User: The target is a bacterial VOC domain-containing protein.

Target sequence: MAIQIEQIHHVAYRCKDAKQTVEWYQKNLNMNFILAFAEDHVPSTKAFDPYMHLFLDAGNGNVLAFFELPTQPEMGRDENTPKWVQHIALRVKDRDALLEAKAHLEDNGIEVLGVTNHGIFHSIYFFDPNGHRLELTYDDPKSPEKIAMITEEMKHEMLEEWSKTKRAPHHTHFLHAEELDTTKA

Starting minibinder: SAEELEARRMEKELFDLGVDYLRAMRAGDEARARELLRQARALIDEYTRRFGRKPPSFVSPLERGLAR

This is the structural model for those sequences.
Amino acid sequence: MAIQIEQIHHVAYRCKDAKQTVEWYQKNLNMNFILAFAEDHVPSTKAFDPYMHLFLDAGNGNVLAFFELPTQPEMGRDENTPKWVQHIALRVKDRDALLEAKAHLEDNGIEVLGVTNHGIFHSIYFFDPNGHRLELTYDDPKSPEKIAMITEEMKHEMLEEWSKTKRAPHHTHFLHAEELDTTKA
Amino acid sequence: SAEELEARRMEKELFDLGVDYLRAMRAGDEARARELLRQARALIDEYTRRFGRKPPSFVSPLERGLAR
């Protein structure tokens, strides 16, 4: 019997401050605050470790959640991972929605990188007040056949060549040319 | 190098042929699909001859079509 995953129910990260986080996501990404609960004791360990667990609507039944942990050491970052690596990507409808979002974020004083062309999707990047990297993206509407080639025919060789060499496989250089059509920041 | 740039060019042509072939097959355009397979055979053979190696794995849809 194979495990059958239906969707991501939620993804949970740590936040520095629950109220700040809710208000920032509502203001900047129009995400609805669904619920929050708090306990003084972690259910699994029974230890005194007060927390608030809050939940934001990330669309289509998906949830972005946070924990605030006031008695734990100050929130840190993986110093061995560059800031551009770990992120959460949220999908928007199309190019117009992405550009509208970019303008909205910039009007609120948020530095936005992009638009970046990833071939089969296009993205902007920015940070939340907790230091989490966020991406808004839309799928390139152009070619289900191109998507099928990338997702069905290339992925295994890509993974194997990378595993052996830690370098971009020779046969993917034309995908980089499309990414170079995007601009700065 | 000039040889590596040419290999990349031919690899892109093969990728584009594969996309076009899948599009023709989805549309039921058998004449177009057969023509694309003829082009694919020629280009795969030339790639192999010129560079001494197999084309990338993404040519598999073309190879399956050629095997029929």
């Amino acid at each position: 019997m194979a495990i059958q995953i239906e969707q991501i129910h939620h993804v949970a990260y740590r936040c520095k401050d629950a109220k700040q986080t809710v208000e920032w996501y509502q203001k900047n990404l129009n995400m609805n605050f669904i619920l929050a609960f708090a306990e003084d004791h972690v259910p699994s360990t029974k230890a005194f470790d007060p927390y608030m667990h809050l939940f934001l609507d990330a669309g289509n039944g998906n949830v972005l959640a946070f924990f605030e942990l006031p008695t734990q050491p100050e929130m840190g970052r993986d110093e061995n991972t560059p800031k551009w690596v770990q992120h959460i990507a949220l999908r928007v409808k199309d190019r117009d929605a992405l550009l509208e979002a970019k303008a909205h974020l910039e009007d609120n004083g948020i530095e936005v990188l992009g638009v970046t062309n990833h071939g089969i999707f296009h993205s902007i990047y920015f940070f939340d007040p907790n230091g989490h990297r966020l991406e808004l993206t839309y799928d390139d509407p152009k070619s289900p056949e191109k998507i099928a080639m990338i997702t069905e025919e290339m992925k295994h060789e890509m993974l194997e060549e990378w595993s052996k060499t830690k370098r971009a496989p020779h046969h993917t250089h034309f995908l980089h040319a499309e990414e170079l059509d995007t601009t700065k920041a | 190098s000039a040889e590596e740039l040419e290999a990349r060019r031919m690899e892109k042509e093969l990728f584009d042929l594969g996309v076009d072939y899948l599009r023709a097959m989805r549309a039921g355009d058998e004449a177009r699909a057969r023509e694309l397979l003829r082009q694919a055979r020629a280009l795969i053979d030339e790639y192999t001859r010129r560079f001494g190696r197999k084309p990338p794995s993404f040519v598999s849809p073309l190879e399956r079509g050629l095997a029929r």

All structures and binding effects here are computed, not measured.

Is binding predicted to survive E11->R/R23->M in the binder intact?

Reply: No, it is predicted to weaken. Binder E11 originally rests against target H171, and binder R23 forms a salt bridge with target E145. Methionine cannot keep that charge pairing, but the mutant has no reliable pose, and either substitution could be responsible.

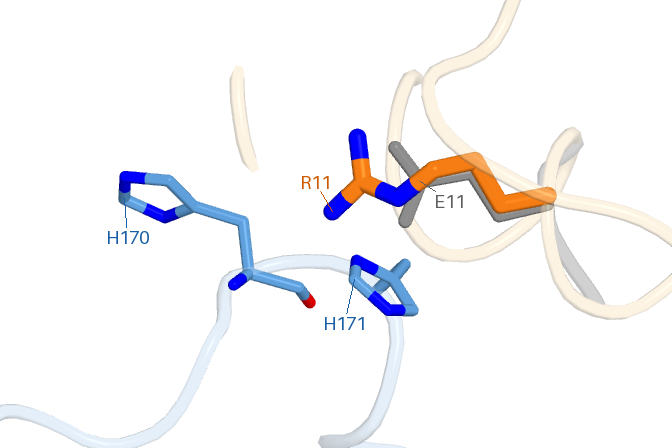
E11->R overlaid on the parent pose near H170 and H171, with the old side chain gray, the new one orange and target residues blue. These views use one predicted model apiece and draw its polar contacts as dashes; only those that persist from model to model count as bonds in the text.

User: Should S60->R be considered a gain-of-binding variant?

Reply: Yes, it is predicted to gain binding. In the binder's third helix, serine only grazes target E153, whereas the longer, positive arginine forms a salt bridge with it. Binder D20 also pairs with target K142 while contacts with target H171 disappear, so the benefit may involve a broader adjustment. This becomes the parent sequence.

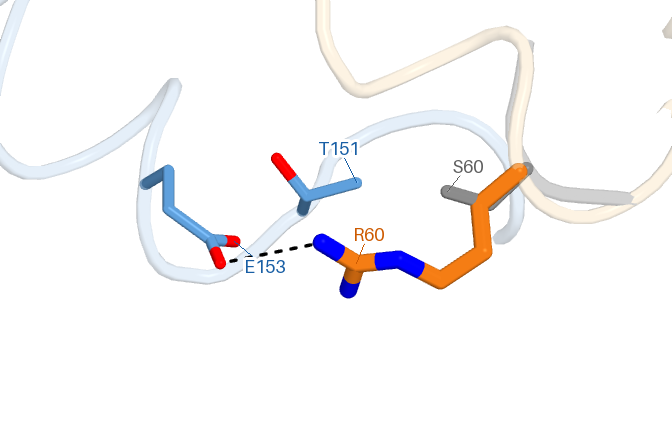
S60->R near target T151 and E153, with the old binder overlaid on the new pose.

User: If the binder carried V19->Y/F58->K, would its predicted binding get stronger?

Reply: No, it would weaken sharply. Binder V19 sits against target K142, E145 and K146, and binder F58 covers the nonpolar target residues M149, M154 and F174. No credible pose emerges. Tyrosine may crowd the first site, or lysine may bury a charge at the second.

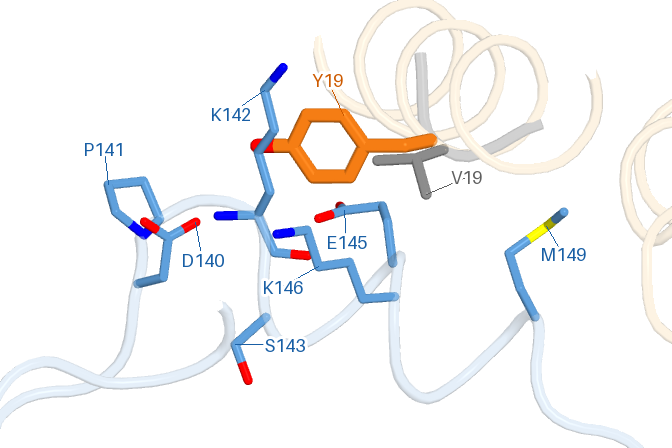
V19->Y overlaid on the parent pose near target K142, E145 and K146.

User: Is the R8->Y variant predicted to bind more strongly?

Reply: No, it appears to bind more weakly. Both residues touch and hydrogen-bond to target H173, arginine doing the latter through its backbone. Binder R9 even gains a salt bridge with target D181, so the contacts do not explain the decline.

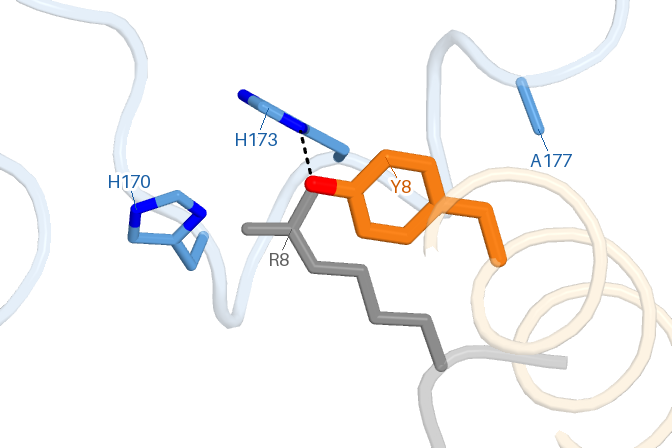
R8->Y near target H170, H173 and A177.

User: Does modelled binding hold up under L22->Y?

Reply: No, it drops steeply. In the binder's first helix, L22 nestles against target E145 and M149. With tyrosine the binder cannot be placed reliably, suggesting that this spot suits a compact aliphatic side chain better than a bulky ring with a hydroxyl.

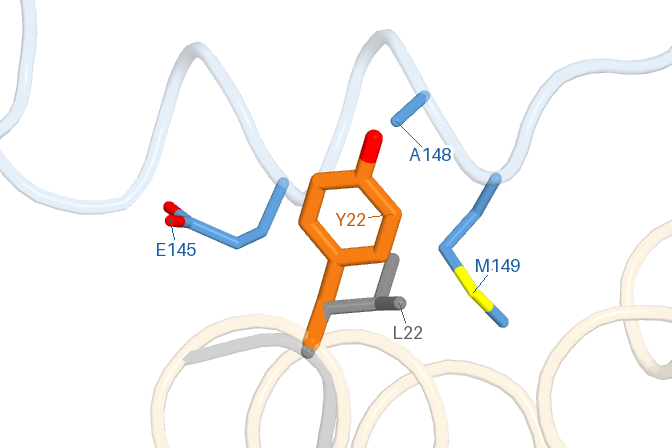
L22->Y overlaid on the parent pose near target E145, A148 and M149.

User: Should L22->D/F58->H be considered a gain-of-binding variant?

Reply: No, a large loss is predicted, with no dependable pose. Both nonpolar binder residues touch target M149 in the parent. Aspartate would put a negative charge beside target E145, and histidine is smaller and more polar than phenylalanine. Either could hurt.

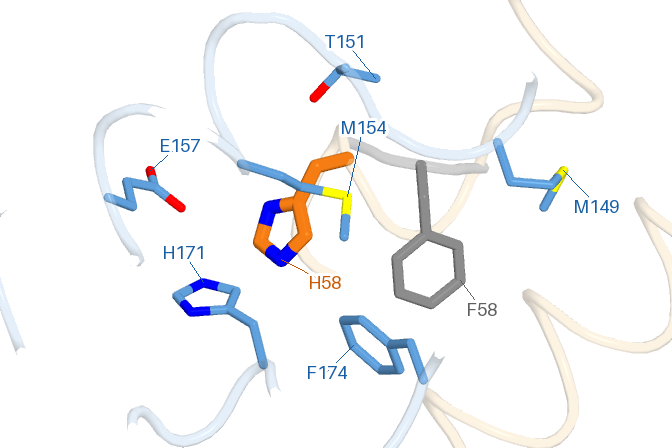
F58->H overlaid on the parent pose near target M149, M154 and F174.

User: Would F15->Y/G18->A strengthen predicted binding?

Reply: No, it would weaken instead. Binder Y15 keeps phenylalanine's contacts with target M149, F174 and L175 but loses target K146. Binder A18, like glycine, only brushes target M149. The added hydroxyl may suit these greasy surroundings poorly, though the added methyl could also matter.

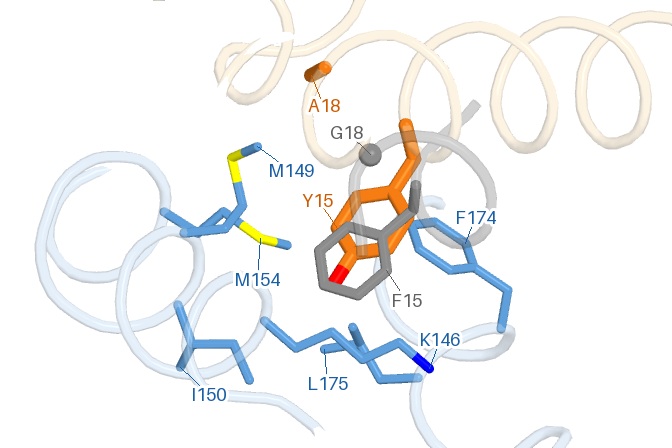
F15->Y/G18->A near target K146, M149, F174 and L175.

User: Is the L22->K/F58->N variant predicted to bind more strongly?

Reply: No, it appears to bind far more weakly. Lysine could in principle pair with target E145, but no convincing pose forms. Together, the substitutions probably strip away hydrophobic cover from target M149, M154 and F174. Their separate effects are unknown.

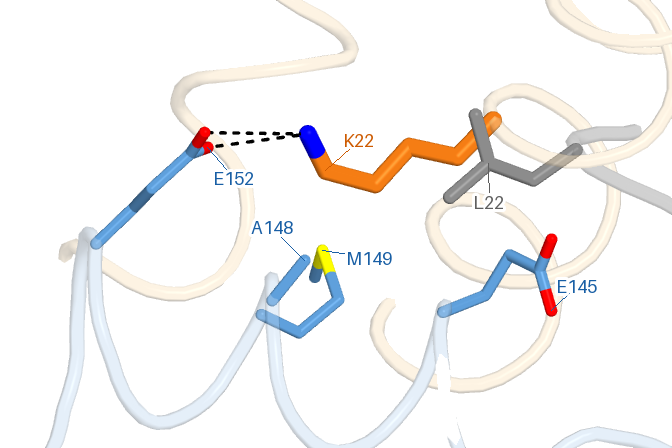
L22->K near target E145, A148 and M149.

User: Is binding expected to survive E11->M/R23->A intact?

Reply: No, it is expected to weaken greatly, and the pose becomes uncertain. In this parent, binder E11 hardly reaches target H173. Binder R23, however, lies along target K142, forms a salt bridge with target E145 and hydrogen-bonds to the backbone of target P141. Alanine is too short for that role, although the methionine may also contribute.

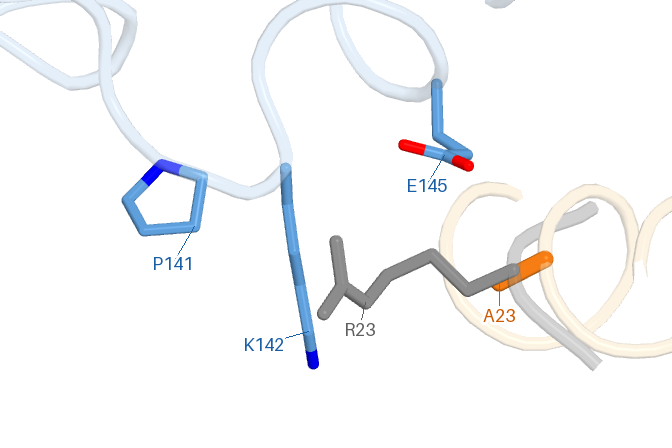
R23->A near target P141, K142 and E145.

User: Should R23->M alone be considered a gain-of-binding variant?

Reply: No, it is predicted to lose binding. Methionine still lies against target K142 and E145, but arginine's salt bridge and hydrogen bond vanish, as does the pairing of binder D20 with target K142. Its flexible chain apparently does not make up for these losses.

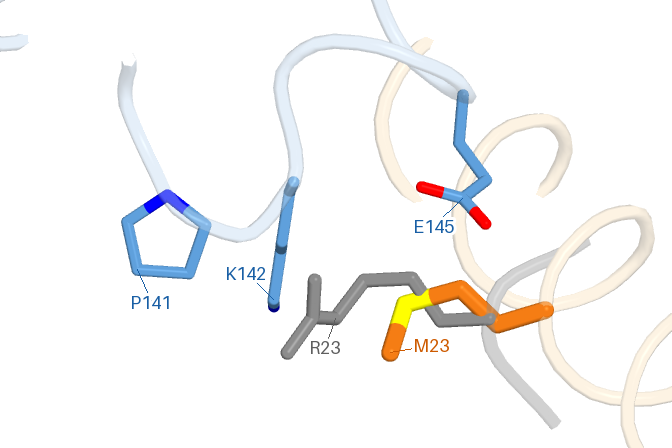
R23->M near target P141, K142 and E145.

User: If the binder carried R23->D/F58->I, would it be expected to bind more tightly?

Reply: No, predicted binding would weaken. Aspartate replaces the attraction to target E145 with a nearby like charge. Isoleucine keeps target M154 and F174 but, unlike phenylalanine, misses target M149. Both look unfavorable, and new salt bridges from binder R60 and R64 to target E157 and E153, respectively, do not compensate.

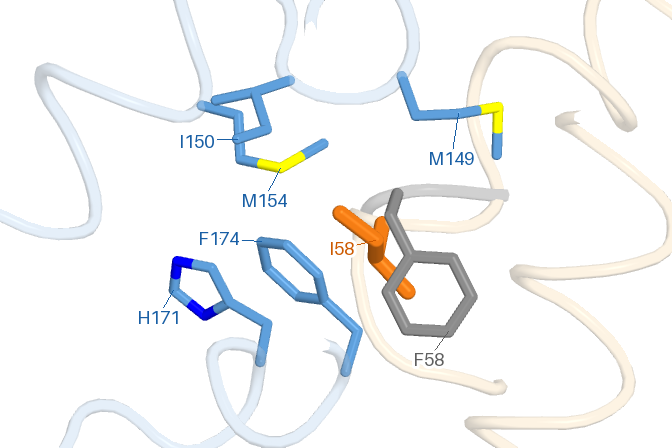
F58->I near target M149, M154 and F174, with the old binder overlaid on the new pose.

User: Is the R23->L variant predicted to bind more strongly?

Reply: No, it appears to bind more weakly. Leucine preserves the packing against target K142 and E145 while giving up the salt bridge to the latter and the hydrogen bond to target P141. As with methionine, aliphatic packing alone seems an insufficient replacement.

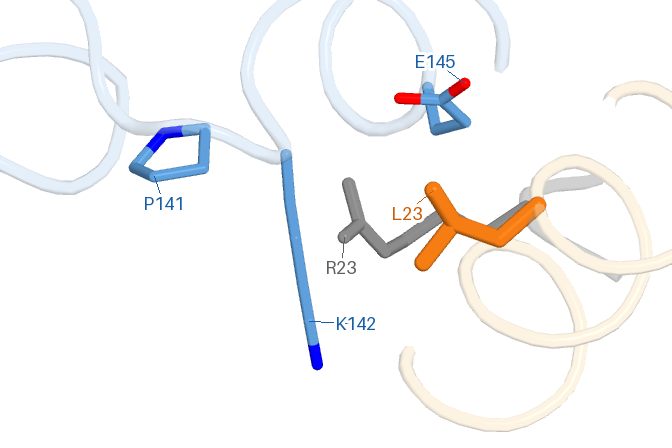
R23->L near target P141, K142 and E145.

User: Does predicted binding survive R23->Y/P61->K intact?

Reply: Yes, and it improves greatly. Tyrosine also forfeits arginine's polar bonds, while staying against target K142 and E145. In the binder's third helix, proline scarcely meets target M149, whereas lysine stretches along target A148, M149 and T151 and hydrogen-bonds to the backbone of target A148.

That added reach is a plausible source of the gain. Removing a helical proline or adding tyrosine's broad ring could help too, and neither substitution appears alone. This mutant becomes the parent sequence.

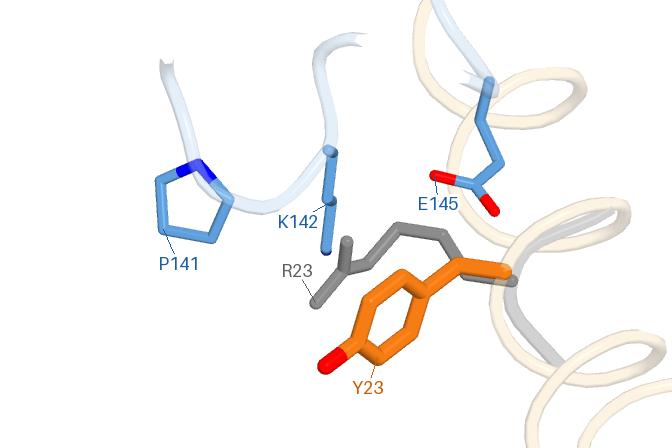
R23->Y near target P141, K142 and E145.

User: Should L5->A/R60->S be considered a gain-of-binding variant?

Reply: Yes, it is predicted to gain binding. Neither leucine nor alanine at binder position 5 makes lasting contact with the target. Binder R60 has no steady partner in this parent either, and the restored serine only skims target T151. Binder R8 picks up target H170, but the contacts offer no clear explanation. Both substitutions are carried forward.

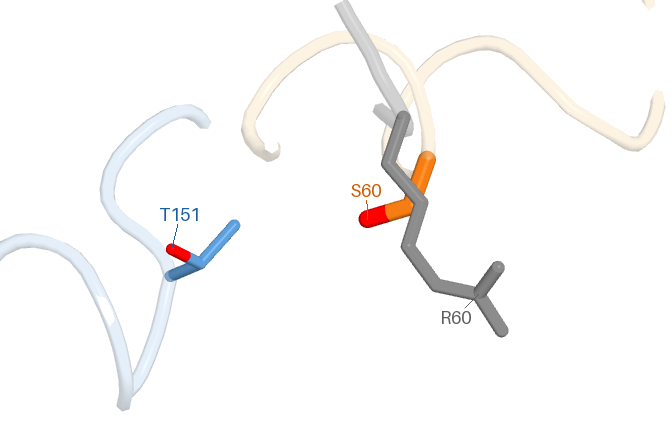
R60->S near target T151.

User: If the binder carried R26->E, would its modelled binding get stronger?

Reply: No, it would weaken drastically. Binder R26 forms a salt bridge with target E145 and hydrogen-bonds to the backbone of target P141, much as binder R23 once did. Glutamate can do neither and would probably repel that acidic partner. No trustworthy pose remains.

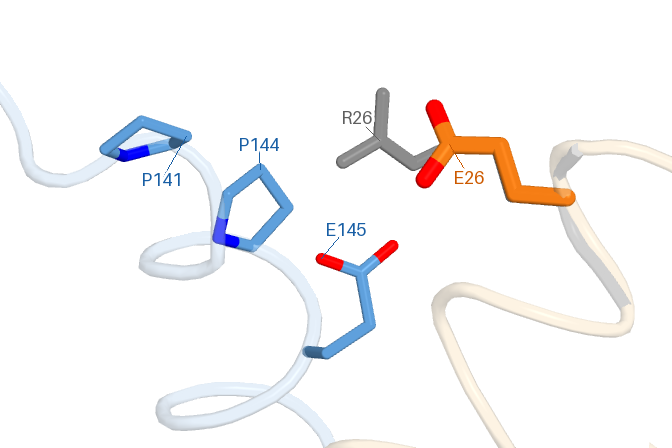
R26->E overlaid on the parent pose near target P141, P144 and E145.

User: Which design comes out best, and what does this target want from a binder?

Reply: The best carries L5->A/R23->Y/P61->K, with position 60 back to serine. It has a confidently modelled interface and is predicted to bind far better than the starting design.

Final sequence: SAEEAEARRMEKELFDLGVDYLYAMRAGDEARARELLRQARALIDEYTRRFGRKPPSFVSKLERGLAR

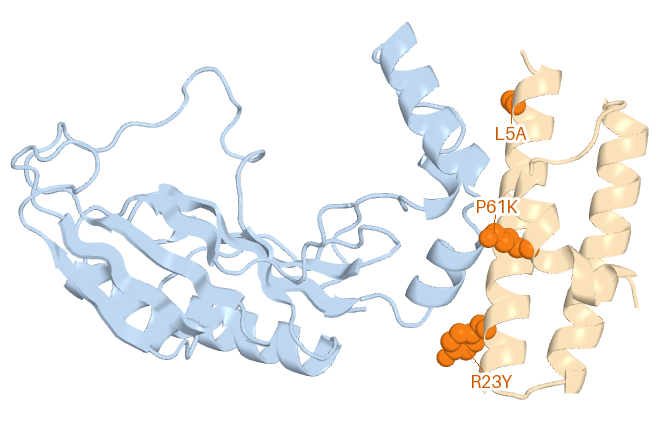
The final complex, with the target pale blue, the binder pale orange and side chains that differ from the start as orange spheres.

The predictions favor a hydrophobic center, with binder F15, L22 and F58 gathered around target M149 and both phenylalanines reaching target F174. The evidence is most direct for leucine over tyrosine at position 22, since positions 15 and 58 change only alongside others.

Beside that center, they favor binder V19 for packing and complementary charges: binder R26 with target E145, and binder D20 with target K142. Arginine also does better than tyrosine at binder position 8. Binder Y23 and K61 are favored as a pair, adding a ring against target K142 and E145 and a long side chain that reaches the backbone of target A148. Arginine at binder position 60 helps in one background but is dispensable in another.

The predictions disfavor acidic residues facing target E145, polar or charged replacements in the hydrophobic center, extra bulk at binder position 22, and trading binder R23 for methionine or leucine alone.